Substitutions in an antibody Fv against a Bacillota HMA domain

The target is an HMA domain-containing protein from Bacillota.

Target sequence: MADLVATSLKVYGMRDAAAAQRAYDALRQIDGVQQISMNVTLRRINVTHTPRRGITQELVAALRSLGFYAQQKG

Starting Fv, with each chain numbered sequentially: VH: QVQLVQSGSELKKPGASVRISCKASGYTFTNYNMNWVRQAPGQGLEWMGWIEIAFREPTYAQAFTGRFVFSLDTSVNTAYLQINSLEAGDTAVYYCARNGSRGYDAMAYWGQGTLVTVSS VL: QSALTQPPSASGSPGQSVTISCTGTSSDVAFLNLLSWYQQHPGSAPKLIIYEATKRPSGVPDRFSGSKSGNTASLTVSGLQAEDEADYYCSSYDFTGTYVFGGGTKLTVL

Modelled complex:
Amino acid sequence: MADLVATSLKVYGMRDAAAAQRAYDALRQIDGVQQISMNVTLRRINVTHTPRRGITQELVAALRSLGFYAQQKG
Amino acid sequence: QVQLVQSGSELKKPGASVRISCKASGYTFTNYNMNWVRQAPGQGLEWMGWIEIAFREPTYAQAFTGRFVFSLDTSVNTAYLQINSLEAGDTAVYYCARNGSRGYDAMAYWGQGTLVTVSS
Amino acid sequence: QSALTQPPSASGSPGQSVTISCTGTSSDVAFLNLLSWYQQHPGSAPKLIIYEATKRPSGVPDRFSGSKSGNTASLTVSGLQAEDEADYYCSSYDFTGTYVFGGGTKLTVL
């Protein structure tokens, strides 16, 4: 199995567990996503995924479509 | 098949340190987080924290933010729990546990546990 | 105490059904969507029997079922057998980056 890529996202607007659950459900539907770790207090979502081209843009877009403000952090 | 094999039991004196190993096999080690869970004799399960292996990022439950250190050696697919300045209250079985496959956010695979006994 | 409350004990006779509750202290029902149940026999590691509140991993008999309603998750063991005598723990991932275990329920088969 190929090594996965680790992507960290800063996400604003996830104010409670219900919002976090919506974000989690949306991200886990994206082809190539393996593991999602979330911390609402730190406004952080850590995702491991395949190195598929464009996948980080899909992650950010999915969160933005839910009304969250999301950007990739290093 | 997924296996988590932990190091053997330890008998230690107060003030000493111990390092428990959890060797993983049957999967790509860096693809999953590793949890550590404590169970004192006759007590329930207590989540100590996890290490997000792909990010090399430990997270500790509040009660475990001091003397407890999670670490990794990815060259041998092994996670470690180090307990410093051991106290009598650290006597417990310590488990490593891996999260499940995509779709599981539960601890699907468990090591056999490592008994640490702290006695004067 | 944990944020997940379980009764300390439960019992039933062979062939009957027993339900074990797990009640969150939060009013946010989303906390229970990632709830799991673990079975632990004496001297053994815990075993996952329910994840995502209602789903069974492969190899777990269908007489184990999970449900949730409001702020309470439930584990039901139907067709109770002697081997079901064990400790049962609920657990959930809260999205502040931590897991929480309930205090455990000792199930006795009479």
């Amino acid at each position: 199995m190929a090594d996965l890529v680790a992507t960290s996202l800063k996400v604003y607007g996830m104010r409670d567990a219900a919002a976090a659950q919506r974000a989690y459900d949306a991200l886990r539907q994206i082809d190539g996503v393996q593991q999602i770790s979330m911390n609402v207090t730190l406004r952080r979502i850590n995702v491991t995924h395949t190195p598929r081209r464009g996948i980080t843009q899909e992650l950010v877009a999915a969160l933005r479509s839910l009304g969250f403000y999301a950007q990739q952090k290093g | 098949q997924v296996q988590l094999v932990q190091s053997g039991s330890e008998l230690k004196k107060p003030g000493a340190s111990v390092r428990i190993s959890c060797k993983a096999s049957g999967y790509t080690f860096t693809n999953y987080n590793m949890n550590w869970v404590r169970q004192a004799p006759g007590q329930g399960l207590e989540w100590m924290g996890w290490i997000e292996i792909a990010f090399r990022e430990p997270t500790y439950a509040q009660a475990f933010t001091g003397r407890f250190v999670f670490s990794l050696d990815t060259s041998v697919n092994t996670a470690y729990l180090q307990i410093n300045s051991l106290e009598a209250g650290d006597t417990a079985v310590y488990y490593c546990a891996r999260n499940g496959s995509r779709g599981y956010d539960a601890m699907a695979y468990w090591g056999q546990g490592t008994l640490v006994t702290v006695s004067s | 105490q944990s944020a997940l409350t379980q009764p300390p004990s439960a019992s039933g006779s062979p062939g009957q059904s027993v339900t074990i509750s797990c009640t969150g202290t939060s009013s946010d029902v989303a906390f229970l969507n990632l709830l799991s149940w673990y079975q632990q026999h004496p001297g053994s590691a815990p075993k996952l029997i329910i994840y995502e509140a209602t789903k069974r991993p492969s190899g777990v008999p269908d007489r184990f079922s999970g449900s949730k309603s409001g702020n309470t998750a439930s584990l039901t063991v139907s067709g109770l057998q002697a081997e079901d005598e064990a400790d049962y723990y609920c657990s959930s991932y809260d999205f502040t980056g931590t897991y929480v275990f309930g205090g455990g329920t000792k199930l006795t088969v009479l």

All structures and binding effects here are model predictions, and experiments might show something different.

The first trial was VH A54V + VL F95L. VH A54, in CDR-H2, only grazed the target's A6 and T48, while VL F95, in CDR-L3, lay against A17, A20, Q21 and Y24. The variant was predicted to bind more weakly than the starting design, which remained the working design. The valine reached A6, and the leucine kept most of the ring's partners but traded A17 for M38. Leucine may have covered this helical patch less well, though the two substitutions were not separated.

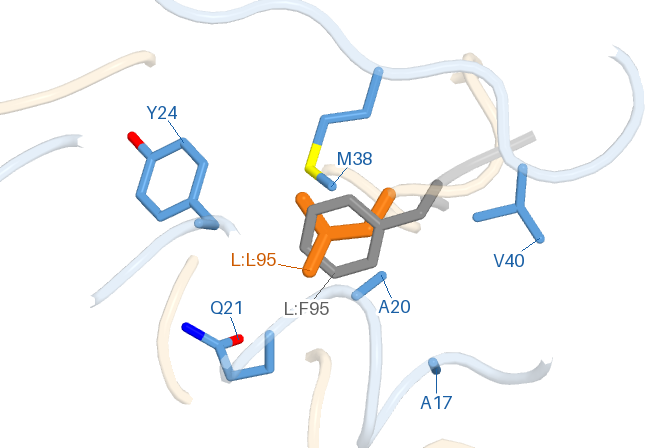
VL F95L near A17, A20, Q21 and Y24, with the old side chain gray, the new one orange and target residues blue. In every panel, a dashed line is a polar contact in that particular model; only those that persist from model to model count as bonds in the text.

Next came VH F55Y + VL D28I. VH F55, in CDR-H2, rested on the target's strand residues A6, T7, S8, N46, V47 and T48, whereas VL D28, in CDR-L1, had no lasting contact. One would expect this variant to bind less tightly than the working design. Tyrosine hydrogen-bonded to the T7 backbone but retained only A6 and N46 as packing partners, and the isoleucine made no steady contact. Accommodating the hydroxyl may have cost the ring its broad footprint.

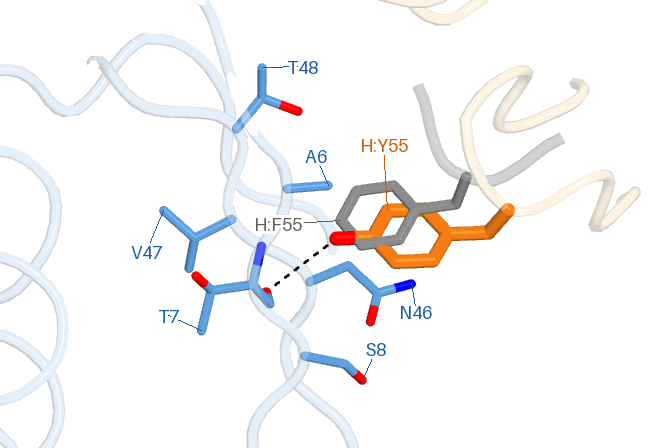
VH F55Y beside A6, T7, N46 and neighboring strand residues.

The third trial was VH E52A + VL T96N. VH E52, in CDR-H2, hydrogen-bonded to S37 and N46 and formed a salt bridge with R44; VL T96, in CDR-L3, brushed M38, N39 and V40. The pair was likely detrimental to binding. Alanine held none of the glutamate's contacts, while asparagine gained hydrogen bonds to T41. Those apparently could not replace the polar network on the strands.

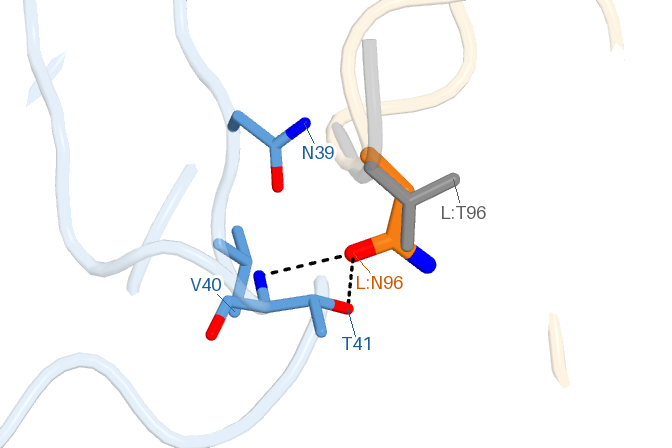
VL T96N beside N39, V40 and T41.

VL F95Q then changed only the ring lying across A17, A20, Q21 and Y24. The predicted outcome was a greatly destabilized complex. The Fv could no longer be placed reliably on the target, so new contacts could not be read. A flexible amide is presumably a poor stand-in for a flat, nonpolar surface next to two alanines and a tyrosine.

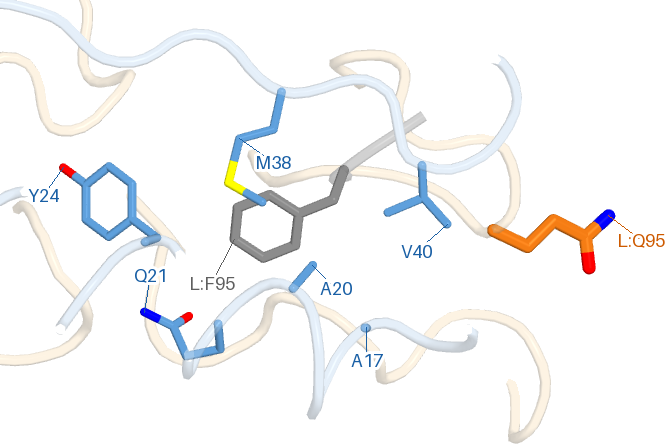
VL F95Q laid onto the earlier design's pose, near A17, A20, Q21 and Y24.

VL F31M + F95E replaced the same ring along with a CDR-L1 residue that had no stable target contact. The bottom line was far poorer predicted binding. Again no dependable binding geometry emerged. Burying a carboxylate on that patch would be costly, which fits the glutamine result, although the methionine's share is unknown.

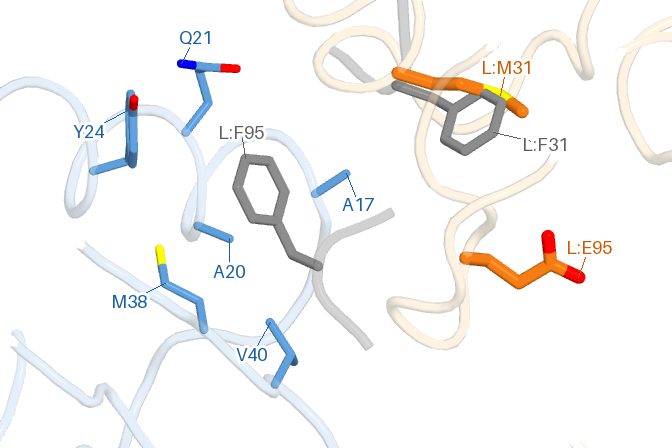
VL F31M + F95E laid onto the earlier design's pose, near A20, Q21, Y24 and M38.

The sixth trial, VL T54S + D94E, altered positions in CDR-L2 and CDR-L3, neither in steady contact with the target. The variant was predicted to bind more strongly and became the working design. Both new residues also stayed off the target. Elsewhere, VH E57 settled against R44, and VH N33 exchanged its earlier contacts with Q35 and S37 for a backbone hydrogen bond to Q35. The contacts do not clearly explain the gain.

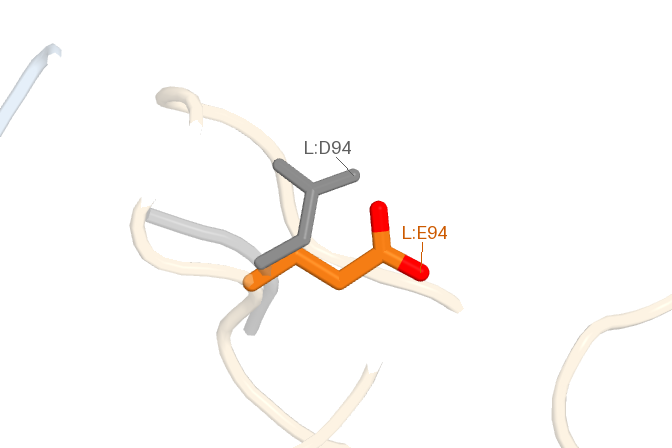
VL D94E, with no target residue close enough to be drawn.

VH T28M followed, at a CDR-H1 position that just reached the target's M1. One would expect tighter binding from this variant, and it was carried forward. Methionine nestled against M1, although the new VH N33 and VH E57 contacts from the previous trial disappeared. The longer nonpolar side chain probably bridged a gap that threonine could not. Since M1 begins the sequence shown, this contact could differ in a longer protein.

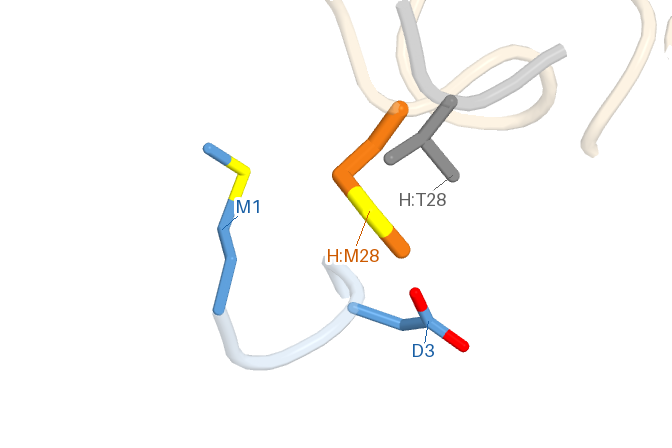
VH T28M near M1 and D3.

VH M28T + R102K changed that methionine, seated against M1, together with a CDR-H3 arginine. VH R102 hydrogen-bonded to the backbone of R28 and I30, and through its own backbone to Q34. The pair was likely harmful to binding, and the working design stood. Threonine scarcely reached M1, and lysine only skimmed R28 and Q34. Arginine's guanidinium can engage several carbonyls at once, which lysine does less well, but undoing VH T28M could itself account for the drop.

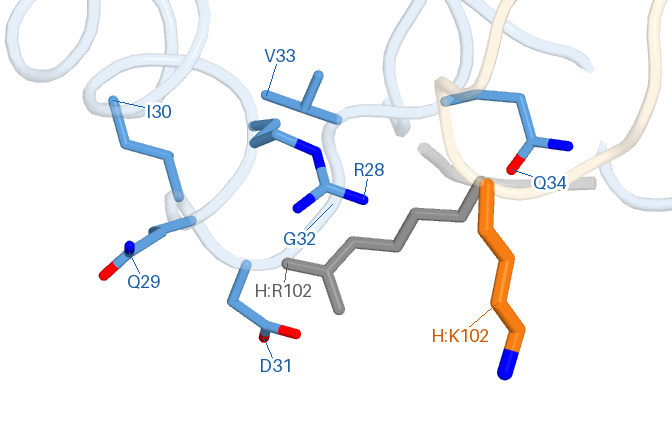
VH R102K beside the target segment from R28 to Q34.

The ninth trial was VL F95T + G97N, both in CDR-L3. In the working design, VL F95 touched A20, Q21, Y24 and M38 and shared a backbone hydrogen bond with V40, while VL G97 lay at the fringe of M38. The computed outcome was a far less stable complex. No convincing placement was found. Loss of the ring was the obvious suspect, though this pair alone could not establish that.

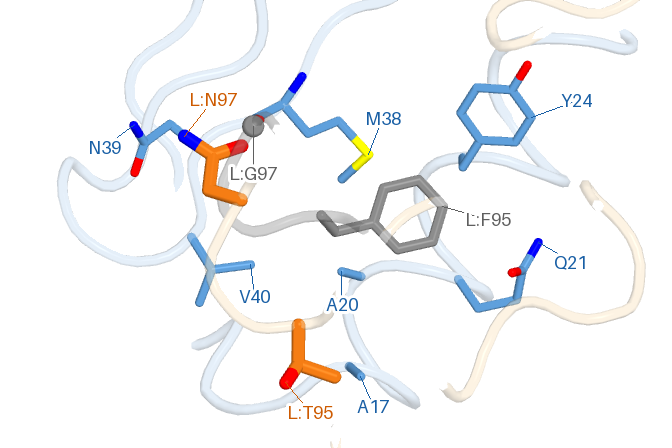
VL F95T + G97N laid onto the earlier design's pose, near Y24, M38, N39 and V40.

VL F95T was then tried by itself, replacing the same ring between the helix and M38. The result was much poorer predicted binding, again with an uncertain pose. This substitution was therefore enough to reproduce the collapse. Threonine is probably too short and polar to fill the space.

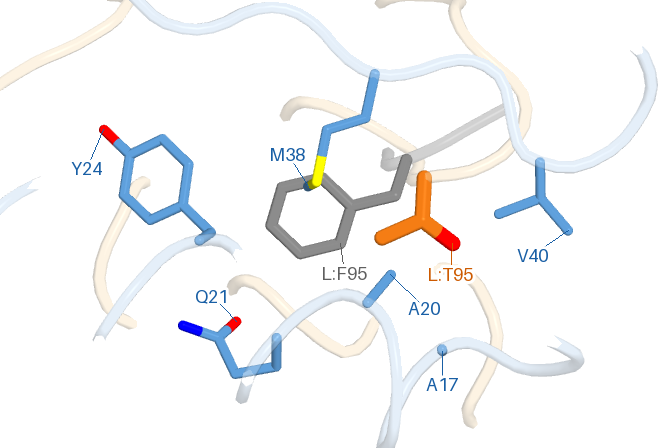
VL F95T near A20, Q21, Y24 and M38.

VL G97N was also tried alone, at the glycine bordering M38. The variant was predicted to bind more weakly than the working design. Asparagine found no lasting partner, although VH N33 and VH E52 gained contacts with S37. In this background the loop may have given up glycine's flexibility for little return.

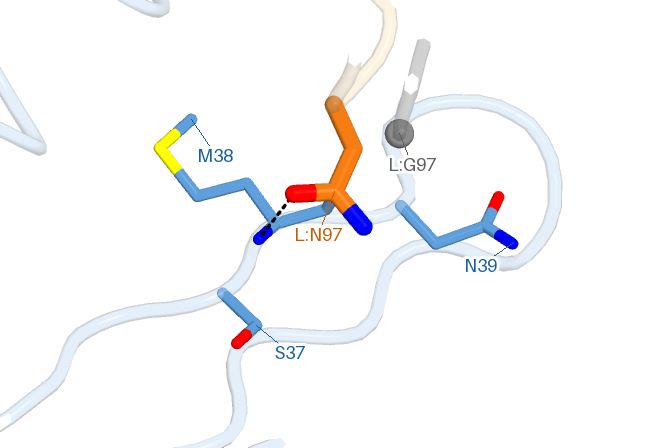
VL G97N near S37, M38 and N39.

The twelfth trial was VH E52Q + VL G97N. By then VH E52 hydrogen-bonded to S37 and N46 without its original salt bridge, and VL G97 still only grazed M38. One would expect this variant to bind more tightly, and it became the working design with both substitutions. Glutamine kept both hydrogen bonds. VL N97 now paired backbone to backbone with M38 and leaned on N39, while VL F95 regained A17 and VH F55 lost S8. Unlike alanine, glutamine preserves reach and polarity, so hydrogen bonding seems to matter more than charge at VH position 52. Given the previous trial, glutamine either outweighed the asparagine's cost or helped it fit; it was never tested alone.

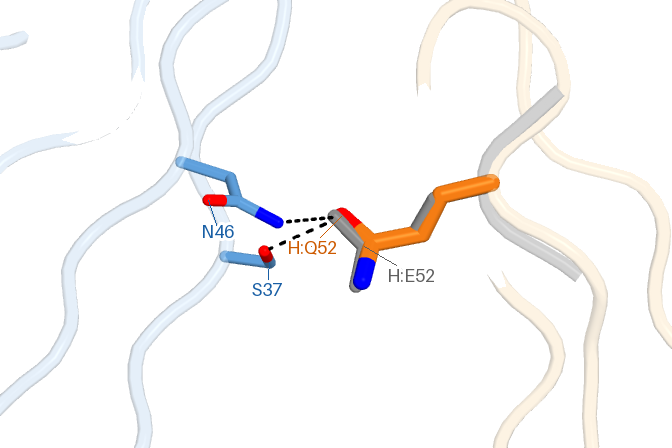
VH E52Q beside S37 and N46.

VH R102K + VL T96N came next. The arginine hydrogen-bonded to the backbone of R28, I30 and V33 and rested against Q34, and the backbone of VL T96 bonded to N39. The pair was likely unfavorable for binding and was dropped. Lysine made only glancing contacts. VL N96 hydrogen-bonded to V40 and T41, but VL N97 lost its packing against N39. The lost arginine network is a plausible cause, although neither substitution was ever isolated.

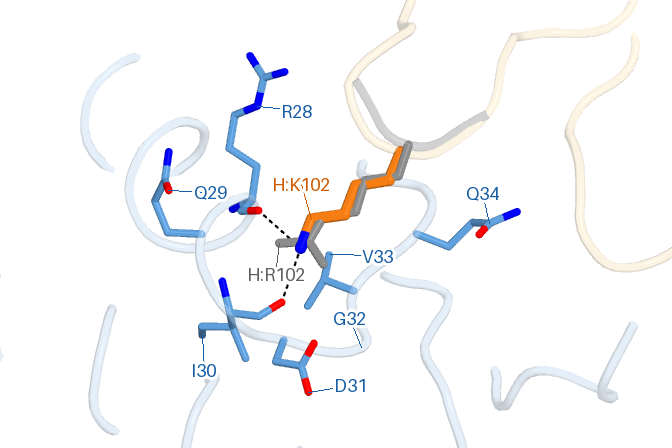
VH R102K near R28, I30, V33 and Q34.

The fourteenth trial was VH E57L + VL T96P. VH E57, in CDR-H2, formed a salt bridge with R44 and a hydrogen bond with N46, and VL T96 had its backbone bond to N39. The modelled outcome was a strongly destabilized complex. Leucine hardly engaged L42, R44 or N46, and proline sat against V40 without the N39 bond. VH N31 and VH Q52 also lost hydrogen bonds. Leucine cannot pair with arginine, and proline restricts the loop and lacks a backbone NH, so either could have been responsible.

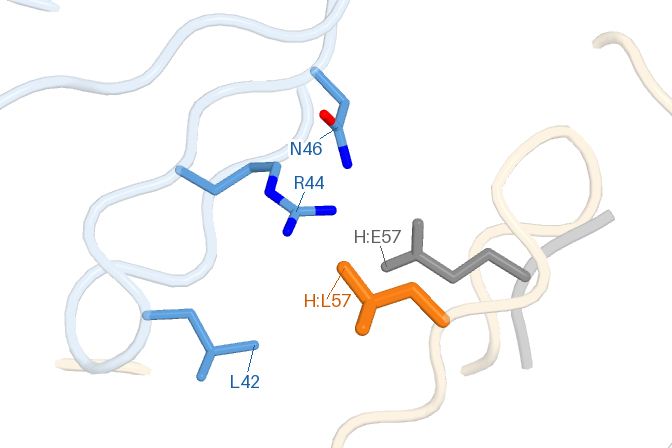
VH E57L near L42, R44 and N46.

VH M28T + D105N replaced the methionine against M1 and a CDR-H3 aspartate that lay against Y24 and hydrogen-bonded to it. On balance, predicted binding was about unchanged, and the working design was retained. Threonine only brushed M1 and D3, while asparagine preserved both interactions with Y24, suggesting that they need no charge. The asparagine may have offset the lost methionine, or the methionine may have mattered less in this background.

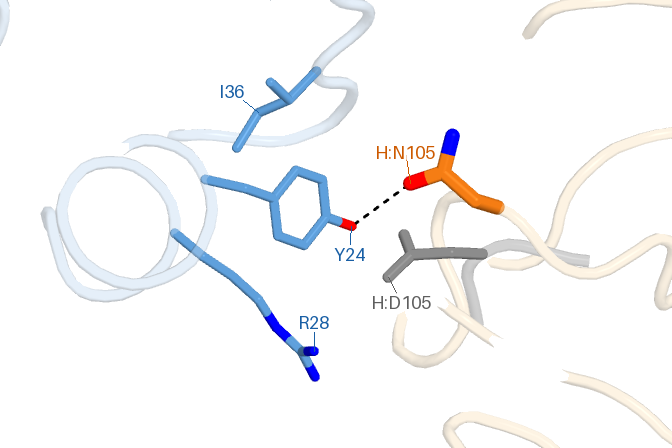
VH D105N near Y24, R28 and I36.

The best design overall carried VH T28M + E52Q and VL T54S + D94E + G97N. It had a confidently modelled interface and was predicted to bind far better than the start.

Final Fv: VH: QVQLVQSGSELKKPGASVRISCKASGYMFTNYNMNWVRQAPGQGLEWMGWIQIAFREPTYAQAFTGRFVFSLDTSVNTAYLQINSLEAGDTAVYYCARNGSRGYDAMAYWGQGTLVTVSS VL: QSALTQPPSASGSPGQSVTISCTGTSSDVAFLNLLSWYQQHPGSAPKLIIYEASKRPSGVPDRFSGSKSGNTASLTVSGLQAEDEADYYCSSYEFTNTYVFGGGTKLTVL

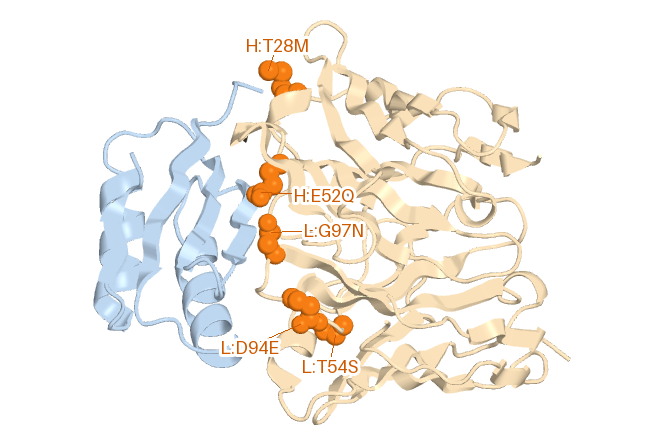
The final complex, with the target pale blue, the binder pale orange and side chains that differ from the start as orange spheres.

For this target, the predictions most clearly favor a large hydrophobic side chain at VL position 95, ideally phenylalanine, covering A17, A20, Q21, Y24 and M38. On the strands, they favor phenylalanine at VH position 55, a long hydrogen-bonding residue such as glutamine at VH position 52, and glutamate at VH position 57 facing R44. Arginine at VH position 102 suits the backbone from R28 to V33, methionine at VH position 28 reaches M1, and aspartate or asparagine at VH position 105 serves Y24. Much of this rests on paired substitutions, and VL N97 was favored only alongside VH Q52.

Above all, the predictions argue against small or polar residues at VL position 95. Less certainly, they disfavor stripping the polar groups from VH positions 52 and 57, lysine at VH position 102, proline at VL position 96, and trading broad packing for a single new hydrogen bond.